Sequence edits in a minibinder against a Burkholderia glumae methyltransferase

The target was a class I SAM-dependent methyltransferase from Burkholderia glumae, possibly a single domain of the full protein. The binding site consisted largely of exposed β-strands, bordered by loops and short stretches of helix. All structures and outcomes described here are unverified computational predictions, not measurements.

Target sequence: MTKPLSSNTLQKIPDSFFDLVYIDAAHAYDEVKEDAKLSSRKLKHDGIIIFNDYIMYDPFVKAEYGIVPVVNEMVVNQGWKVIGFALQKDMFCDIAIQRQ

Starting binder, 94 residues: QLRRFRVQVLVSDDAVDSLAIMILFAFKQLSKSGKPIAILFIPLLAPGEDEEDVKERVRTILRDILRQVPADDDDDDFFDRLPARVFFLPRRAQ

Here is the predicted structure of the unmutated complex.
Amino acid sequence: MTKPLSSNTLQKIPDSFFDLVYIDAAHAYDEVKEDAKLSSRKLKHDGIIIFNDYIMYDPFVKAEYGIVPVVNEMVVNQGWKVIGFALQKDMFCDIAIQRQ
Amino acid sequence: QLRRFRVQVLVSDDAVDSLAIMILFAFKQLSKSGKPIAILFIPLLAPGEDEEDVKERVRTILRDILRQVPADDDDDDFFDRLPARVFFLPRRAQ
């Protein structure tokens, strides 16, 4: 009987602790936004966030994705800049952002 | 479509390759010799998967990094040791 302890572990970690956060999780807008908000708080000011699946729609599972709007709001409204991204087969991609 | 200054565009045929390349890119932006960087990985757990399964996937990715990217422009030891402290916050799709 094993249960992940992820939330408990993170609560013990100070704000502005991580150099890098990699988000490769749920794709719905509200879920991505919550992960991005948490990640921003736990990230050092000069740290990097990488989002997996920077796309609007996944045609293989026929689902709308929320990563693009979340990231774009961070870049447009919250002082982040894009520093790179990697294109994958079928136009999937990851994107890296950093505070200006 | 390419931004030459301060934005890098990479192309990969494989999702594992893309993740590896992005992690290496981030390391090069953040690394200081002899000091590990702190990484938080927020993965989606597949049905039936637990935290140890996620750790094994990350180990596989890091192993691919060490195999695929020569350290000719960087310190050769950087990729052999991968100086990082990795933390996990797994999510479920429910």

The binder's first strand paired with the target backbone from I83 to K89, and its second with the stretch from D19 to D24. Its first helix lay across the target surface between them. Each design was made from, and compared with, the best one so far, termed the parent sequence.

With V11E+E51D in the sequence, predicted affinity was essentially unchanged. Binder position 11, on the first strand, only grazed target L87 as either valine or glutamate. In the second helix, the shorter D51 rested against target P4, where glutamate had made only glancing contact. Both positions appeared peripheral, and the parent sequence was kept.

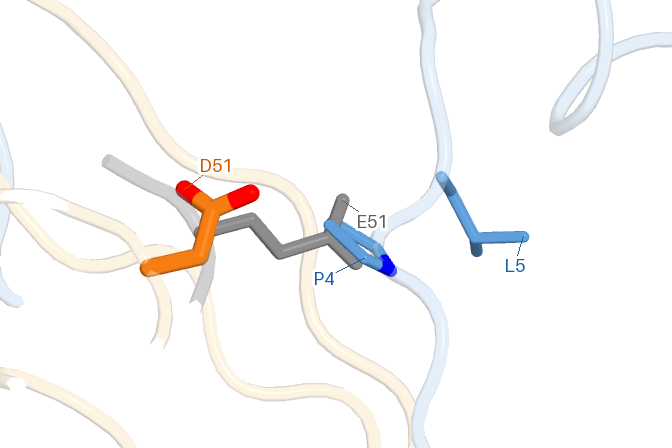
Binder edit E51D beside target P4 and L5, with the old side chain in gray, the new one in orange and target residues in blue. In every panel, a dashed line is a polar contact in that particular model; only those that persist from model to model count as bonds in the text.

Modelled binding after V11I+L40F deteriorated. I11 remained marginal to target L87. On the second strand, F40 kept the leucine's backbone hydrogen bonds and its contacts with target F18 and V21, and also reached L5 and L10. However, binder I42 shifted from target V21 toward D35, and binder F87 lost target I13. The larger ring may have displaced its neighbors, although V11I could also have contributed. Neither edit was retained.

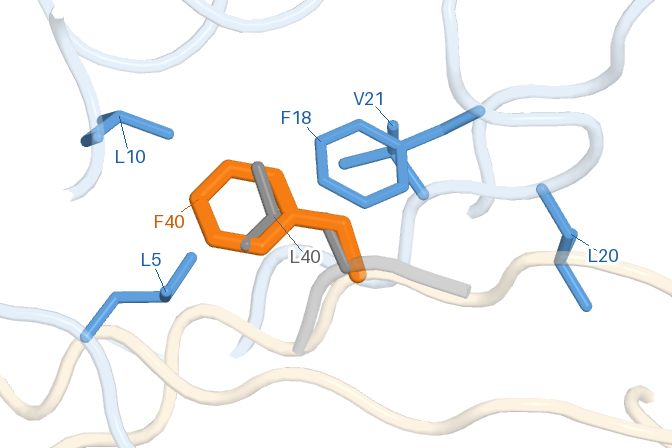
Binder edit L40F with target L5, L10, F18, L20 and V21.

Following L19Y+I37A, the target was predicted to be bound about as well as by the parent sequence. In the first helix, Y19 preserved the contact with target Y22 and extended to D24. At the start of the second strand, A37 gave up most of the isoleucine's contact with target D19. Either both changes mattered little or they offset each other, and the parent sequence stood.

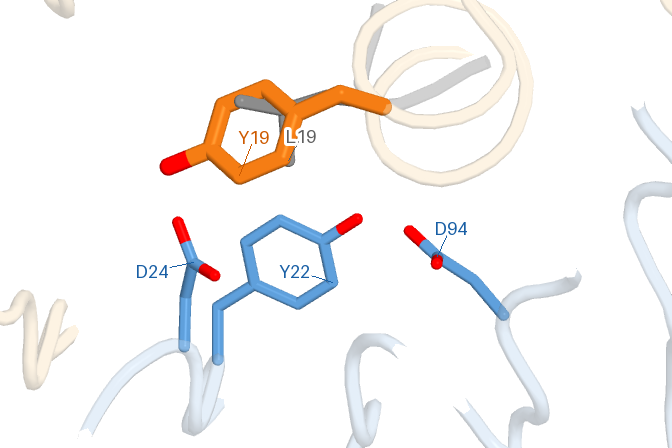
Binder edit L19Y with target Y22, D24 and D94.

For the F41I+I42L variant, computed affinity declined. On the second strand, I41 still met target Y22, but without an aromatic ring to set against the tyrosine. L42 kept its backbone hydrogen bonds to target Y22 and D24 and its contact with I23, while exchanging V21 for D35. Trading a hydrophobic neighbor for an acidic one may have been costly, as may the loss of the ring. The pair was discarded.

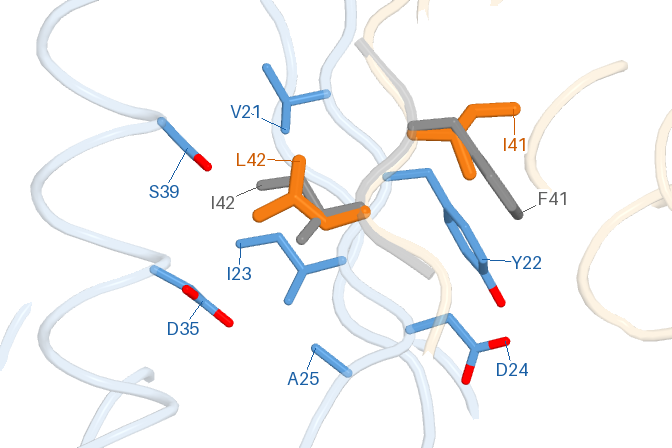
Binder edits I42L and F41I with target V21, Y22, I23, D24, A25, D35 and S39.

A26M+I42D was predicted to destabilize the complex severely. No reliable binding geometry emerged, so the explanation rests on the parent sequence. There, the small A26 of the first helix sat against target L20, and I42 against V21 and I23. Methionine may have been too large for the first space, and aspartate would have placed a charge on a hydrophobic surface. Neither edit was carried forward.

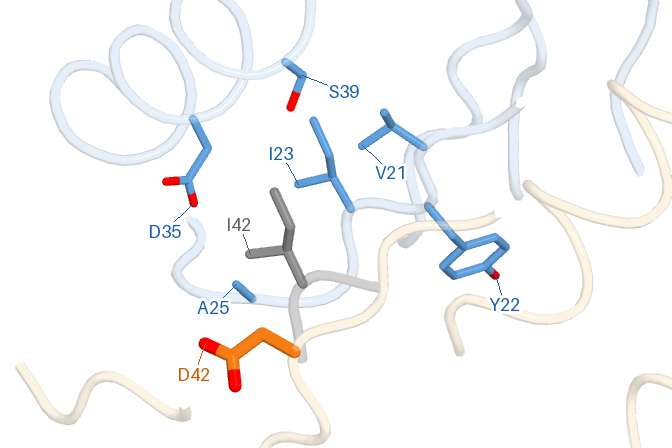
Binder edit I42D, laid onto the parent sequence's pose, with target V21, Y22, I23, A25, D35 and S39.

The A38W+L44R variant was expected to leave the binder about as able to bind the target. On the second strand, W38 retained the alanine's contacts with target F17 and F18 and its backbone bonds to D19 and L20, though binder F87 lost target F17. R44 likewise stayed bonded to the backbone of target D24 and in contact with A25. Both positions seemed to act mainly through their backbones, and the parent sequence was kept.

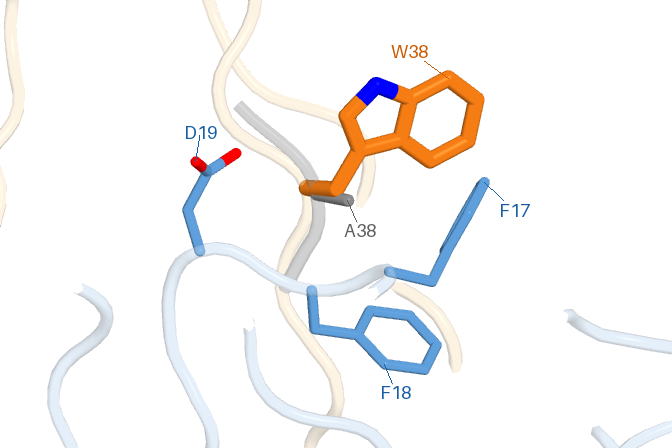
Binder edit A38W with target F17, F18 and D19.

Once L10F+P43L was in the sequence, predicted affinity was higher. On the first strand, F10 kept the backbone hydrogen bonds to target F85 and L87 and offered a broader side chain to A86. On the second, P43 had only skimmed target D24 and A25, whereas L43 lay against Y22. Replacing proline also restores a backbone amide and generally suits a β-strand. The two contributions could not be separated, and this design became the parent sequence.

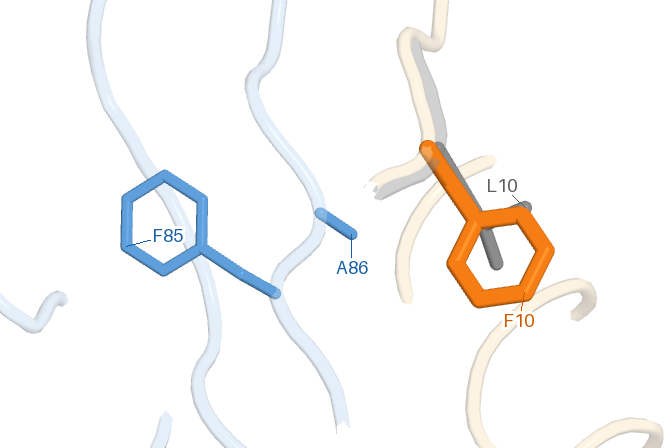
Binder edit L10F with target F85 and A86.

Modelled binding after L2R+A38R remained comparable. Binder position 2, in the N-terminal loop, had no consistent target contact before or after. R38 preserved the backbone bonds and the contacts with target F17 and F18, but brought its positive charge near target K44, and binder F87 lost target I13. Position 38 again accommodated a large side chain without evident benefit, so the edits were set aside.

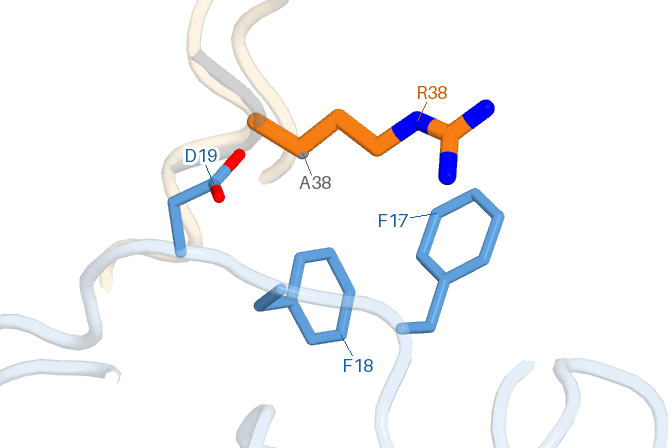
Binder edit A38R with target F17, F18 and D19.

Following V7P+L19R, the target was expected to be bound about as well as by the parent sequence. In the loop before the first strand, P7 kept target V82 but exchanged G84 and F85 for I83. R19 stayed against target Y22 and formed a salt bridge with D24, and another appeared between binder D14 and target K89. Meanwhile, binder S18 lost a hydrogen bond to target D94, and binder M22 lost target I95. Gains and losses may have balanced, and the parent sequence stood.

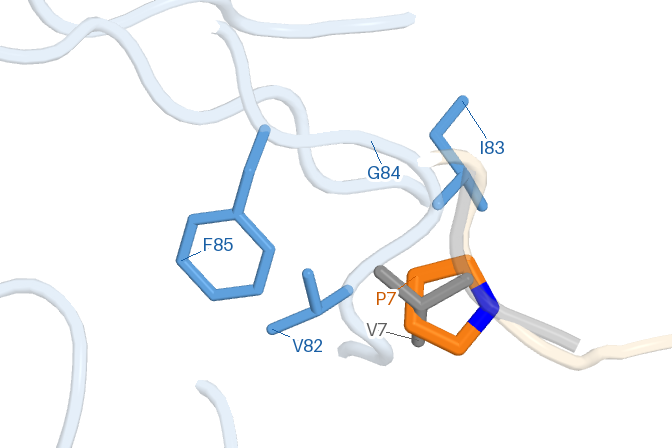
Binder edit V7P with target V82, I83, G84 and F85.

For the F10R+L30F variant, computed affinity fell. R10 lost the contact with target A86 and both backbone pairings with F85 and L87, leaving only a faint approach to L87. In the first helix, F30 added target D46 and G47 to the leucine's contacts with D19 and I48. The likelier cause was a charged side chain disrupting the strand pairing at a nonpolar spot. Both edits were dropped.

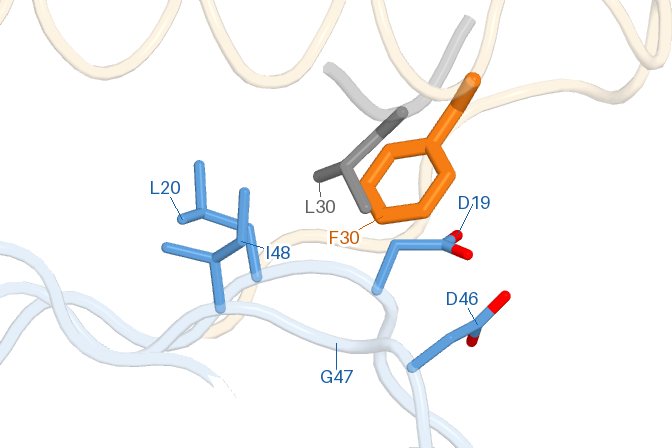
Binder edit L30F with target D19, L20, D46, G47 and I48.

E51A+F88Y was predicted to leave the stability of the complex about the same. A51, like the glutamate, hardly reached target P4. On the third strand, Y88 kept the phenylalanine's contacts with target T2, K3 and P4 and its backbone pairing with L5, but lost the pairing with K3. The added hydroxyl found no evident partner on the target, and the parent sequence was kept.

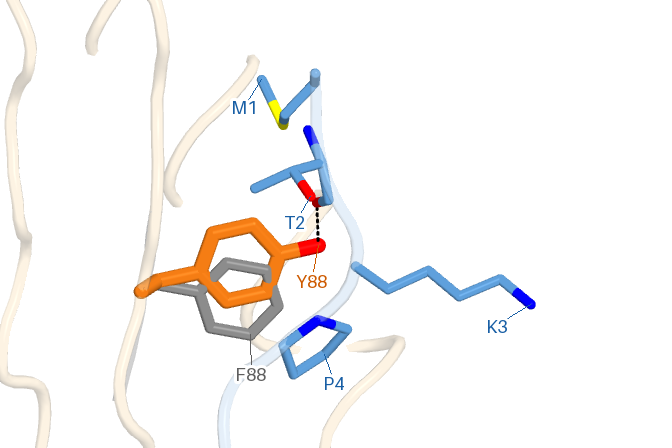
Binder edit F88Y with target M1, T2, K3 and P4.

The A38L+F41H variant was expected to leave the binder far less able to bind the target, and it could not be placed reliably on the site. In the parent sequence, A38 adjoined target F17 and F18, and F41 lay against Y22. Because position 38 had accepted tryptophan and arginine, size there was an unlikely explanation. The more polar histidine at 41 was the stronger suspect, although it was not tested alone. The pair was discarded.

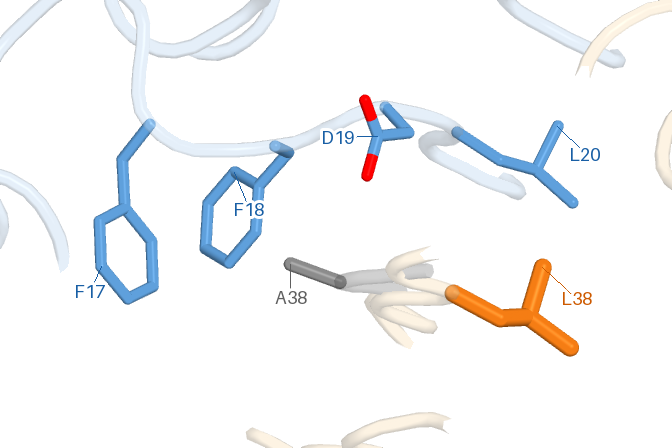
Binder edit A38L with target F17, F18, D19 and L20.

With F10L+M22S in the sequence, predicted affinity was lower. M22, in the first helix, had spanned target I50, G84, F85, A86, D94, I95 and A96, whereas S22 reached only I50. L10 kept its backbone bonds but lost target A86, and binder S18 lost its bond to target D94. Shrinking both side chains probably left this largely hydrophobic surface underfilled. Neither edit was retained.

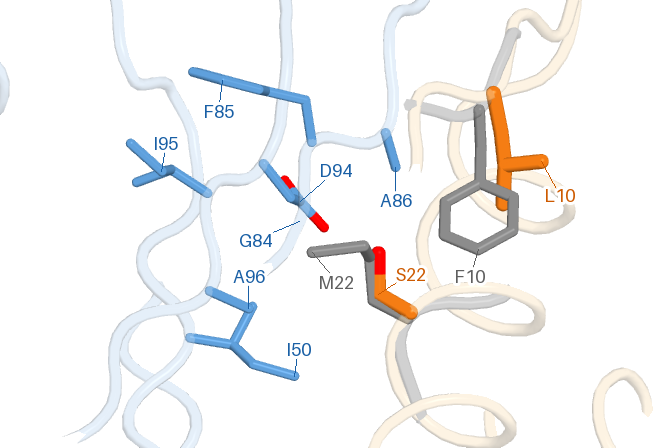
Binder edits M22S and F10L with target I50, G84, F85, A86, D94, I95 and A96.

Modelled binding after V11I+L89P worsened. I11 now made firmer contact with target L87. On the third strand, L89 had rested against target L5 and S6, but P89 only brushed L5 and L10, and binder R91 lost target A25. Proline may have distorted the strand. However, both designs containing V11I fared worse, so that edit could not be excluded as a cause. The parent sequence stood.

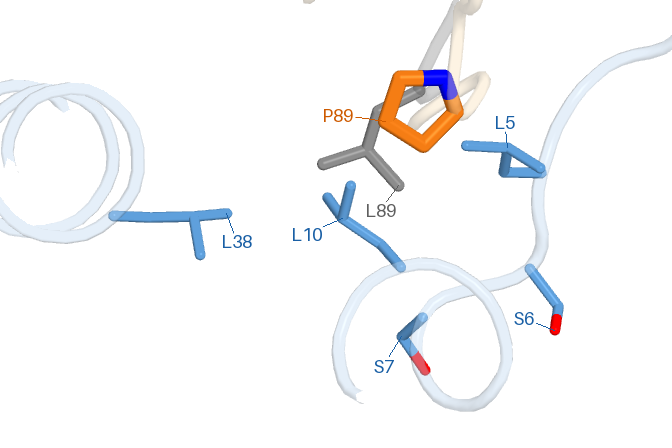
Binder edit L89P with target L5, S6, S7, L10 and L38.

Following I42M+R85L, the target was predicted to be bound about as well as by the parent sequence. M42 reproduced the isoleucine's backbone bonds and its contacts with target V21, I23 and D35. Unlike the leucine tried earlier, it held on to V21, consistent with a need for hydrophobic contact there. On the third strand, R85 had been marginal to target M1 and F17, and L85 was marginal to M1 alone. The edits were not carried forward.

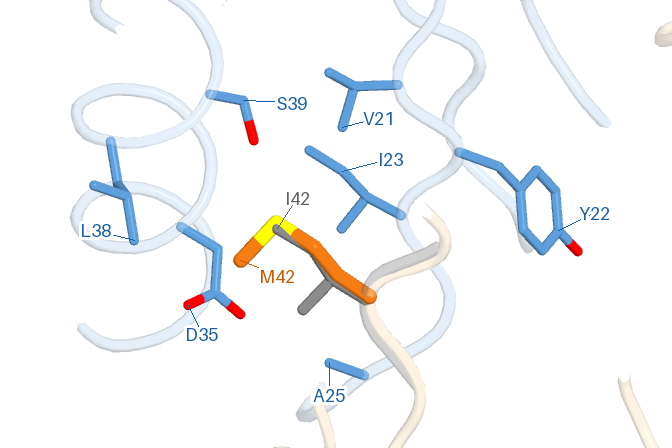
Binder edit I42M with target V21, Y22, I23, A25, D35, L38 and S39.

For the S18Q+L89E variant, computed affinity improved. In the first helix, S18 had touched target Q88 and hydrogen-bonded to D94. The longer Q18 kept both interactions, added contacts with A86, C93 and D94, and hydrogen-bonded to the backbone of Q88 and F92. E89 exchanged target L5 and S6 for L10, while binder F87 and F88 lost some of their hold on target P4 and L5. The glutamine's reach and its ability to donate and accept hydrogen bonds offered the more plausible explanation, though neither edit was isolated. Both were retained.

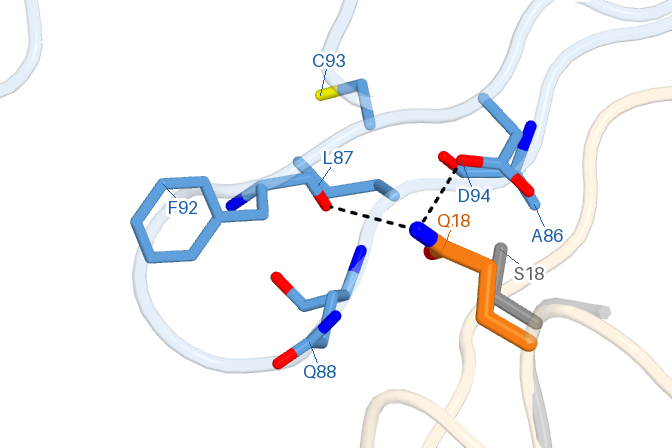
Binder edit S18Q with target A86, L87, Q88, F92, C93 and D94.

The best design overall therefore carried L10F+S18Q+P43L+L89E. It was predicted to bind better than the starting binder, with a confidently modelled interface.

Final binder: QLRRFRVQVFVSDDAVDQLAIMILFAFKQLSKSGKPIAILFILLLAPGEDEEDVKERVRTILRDILRQVPADDDDDDFFDRLPARVFFEPRRAQ

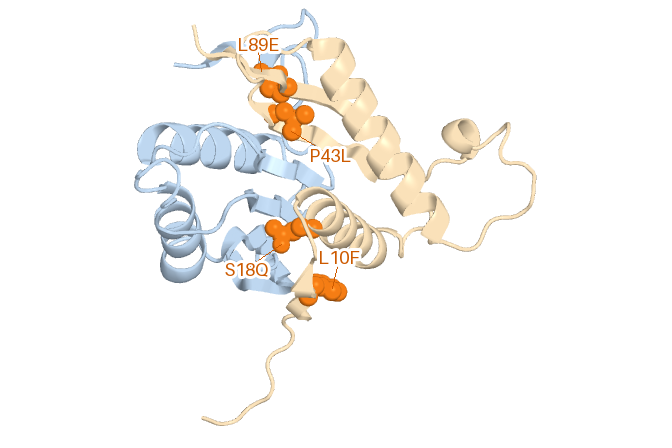
The whole final complex, with the target in pale blue, the binder in pale orange and side chains that differ from the start as orange spheres.

Overall, the predictions favored two intact strand pairings, binder 8, 10 and 12 with target I83 to K89, and binder 38, 40, 42 and 44 with target D19 to D24. Since all edits came in pairs, individual preferences remain inferences. The favored binder side chains were phenylalanine at 10 over target A86, methionine at 22 across I50, A86, I95 and A96, and a small residue at 26 against L20. On the second strand they were leucine at 40, phenylalanine at 41 beside target Y22, isoleucine or methionine at 42 against V21 and I23, and leucine rather than proline at 43. Glutamine at 18 suited the polar groups of target Q88, F92 and D94. Binder positions 2, 7, 19, 37, 44, 51, 85 and 88 tolerated the changes tried, and 38 accepted tryptophan or arginine. The predictions argued against charge at 10 or 42, a small polar residue at 22, loss of phenylalanine at 41, extra bulk at 26 or 40 and proline at 89, and they suggested caution with isoleucine at 11.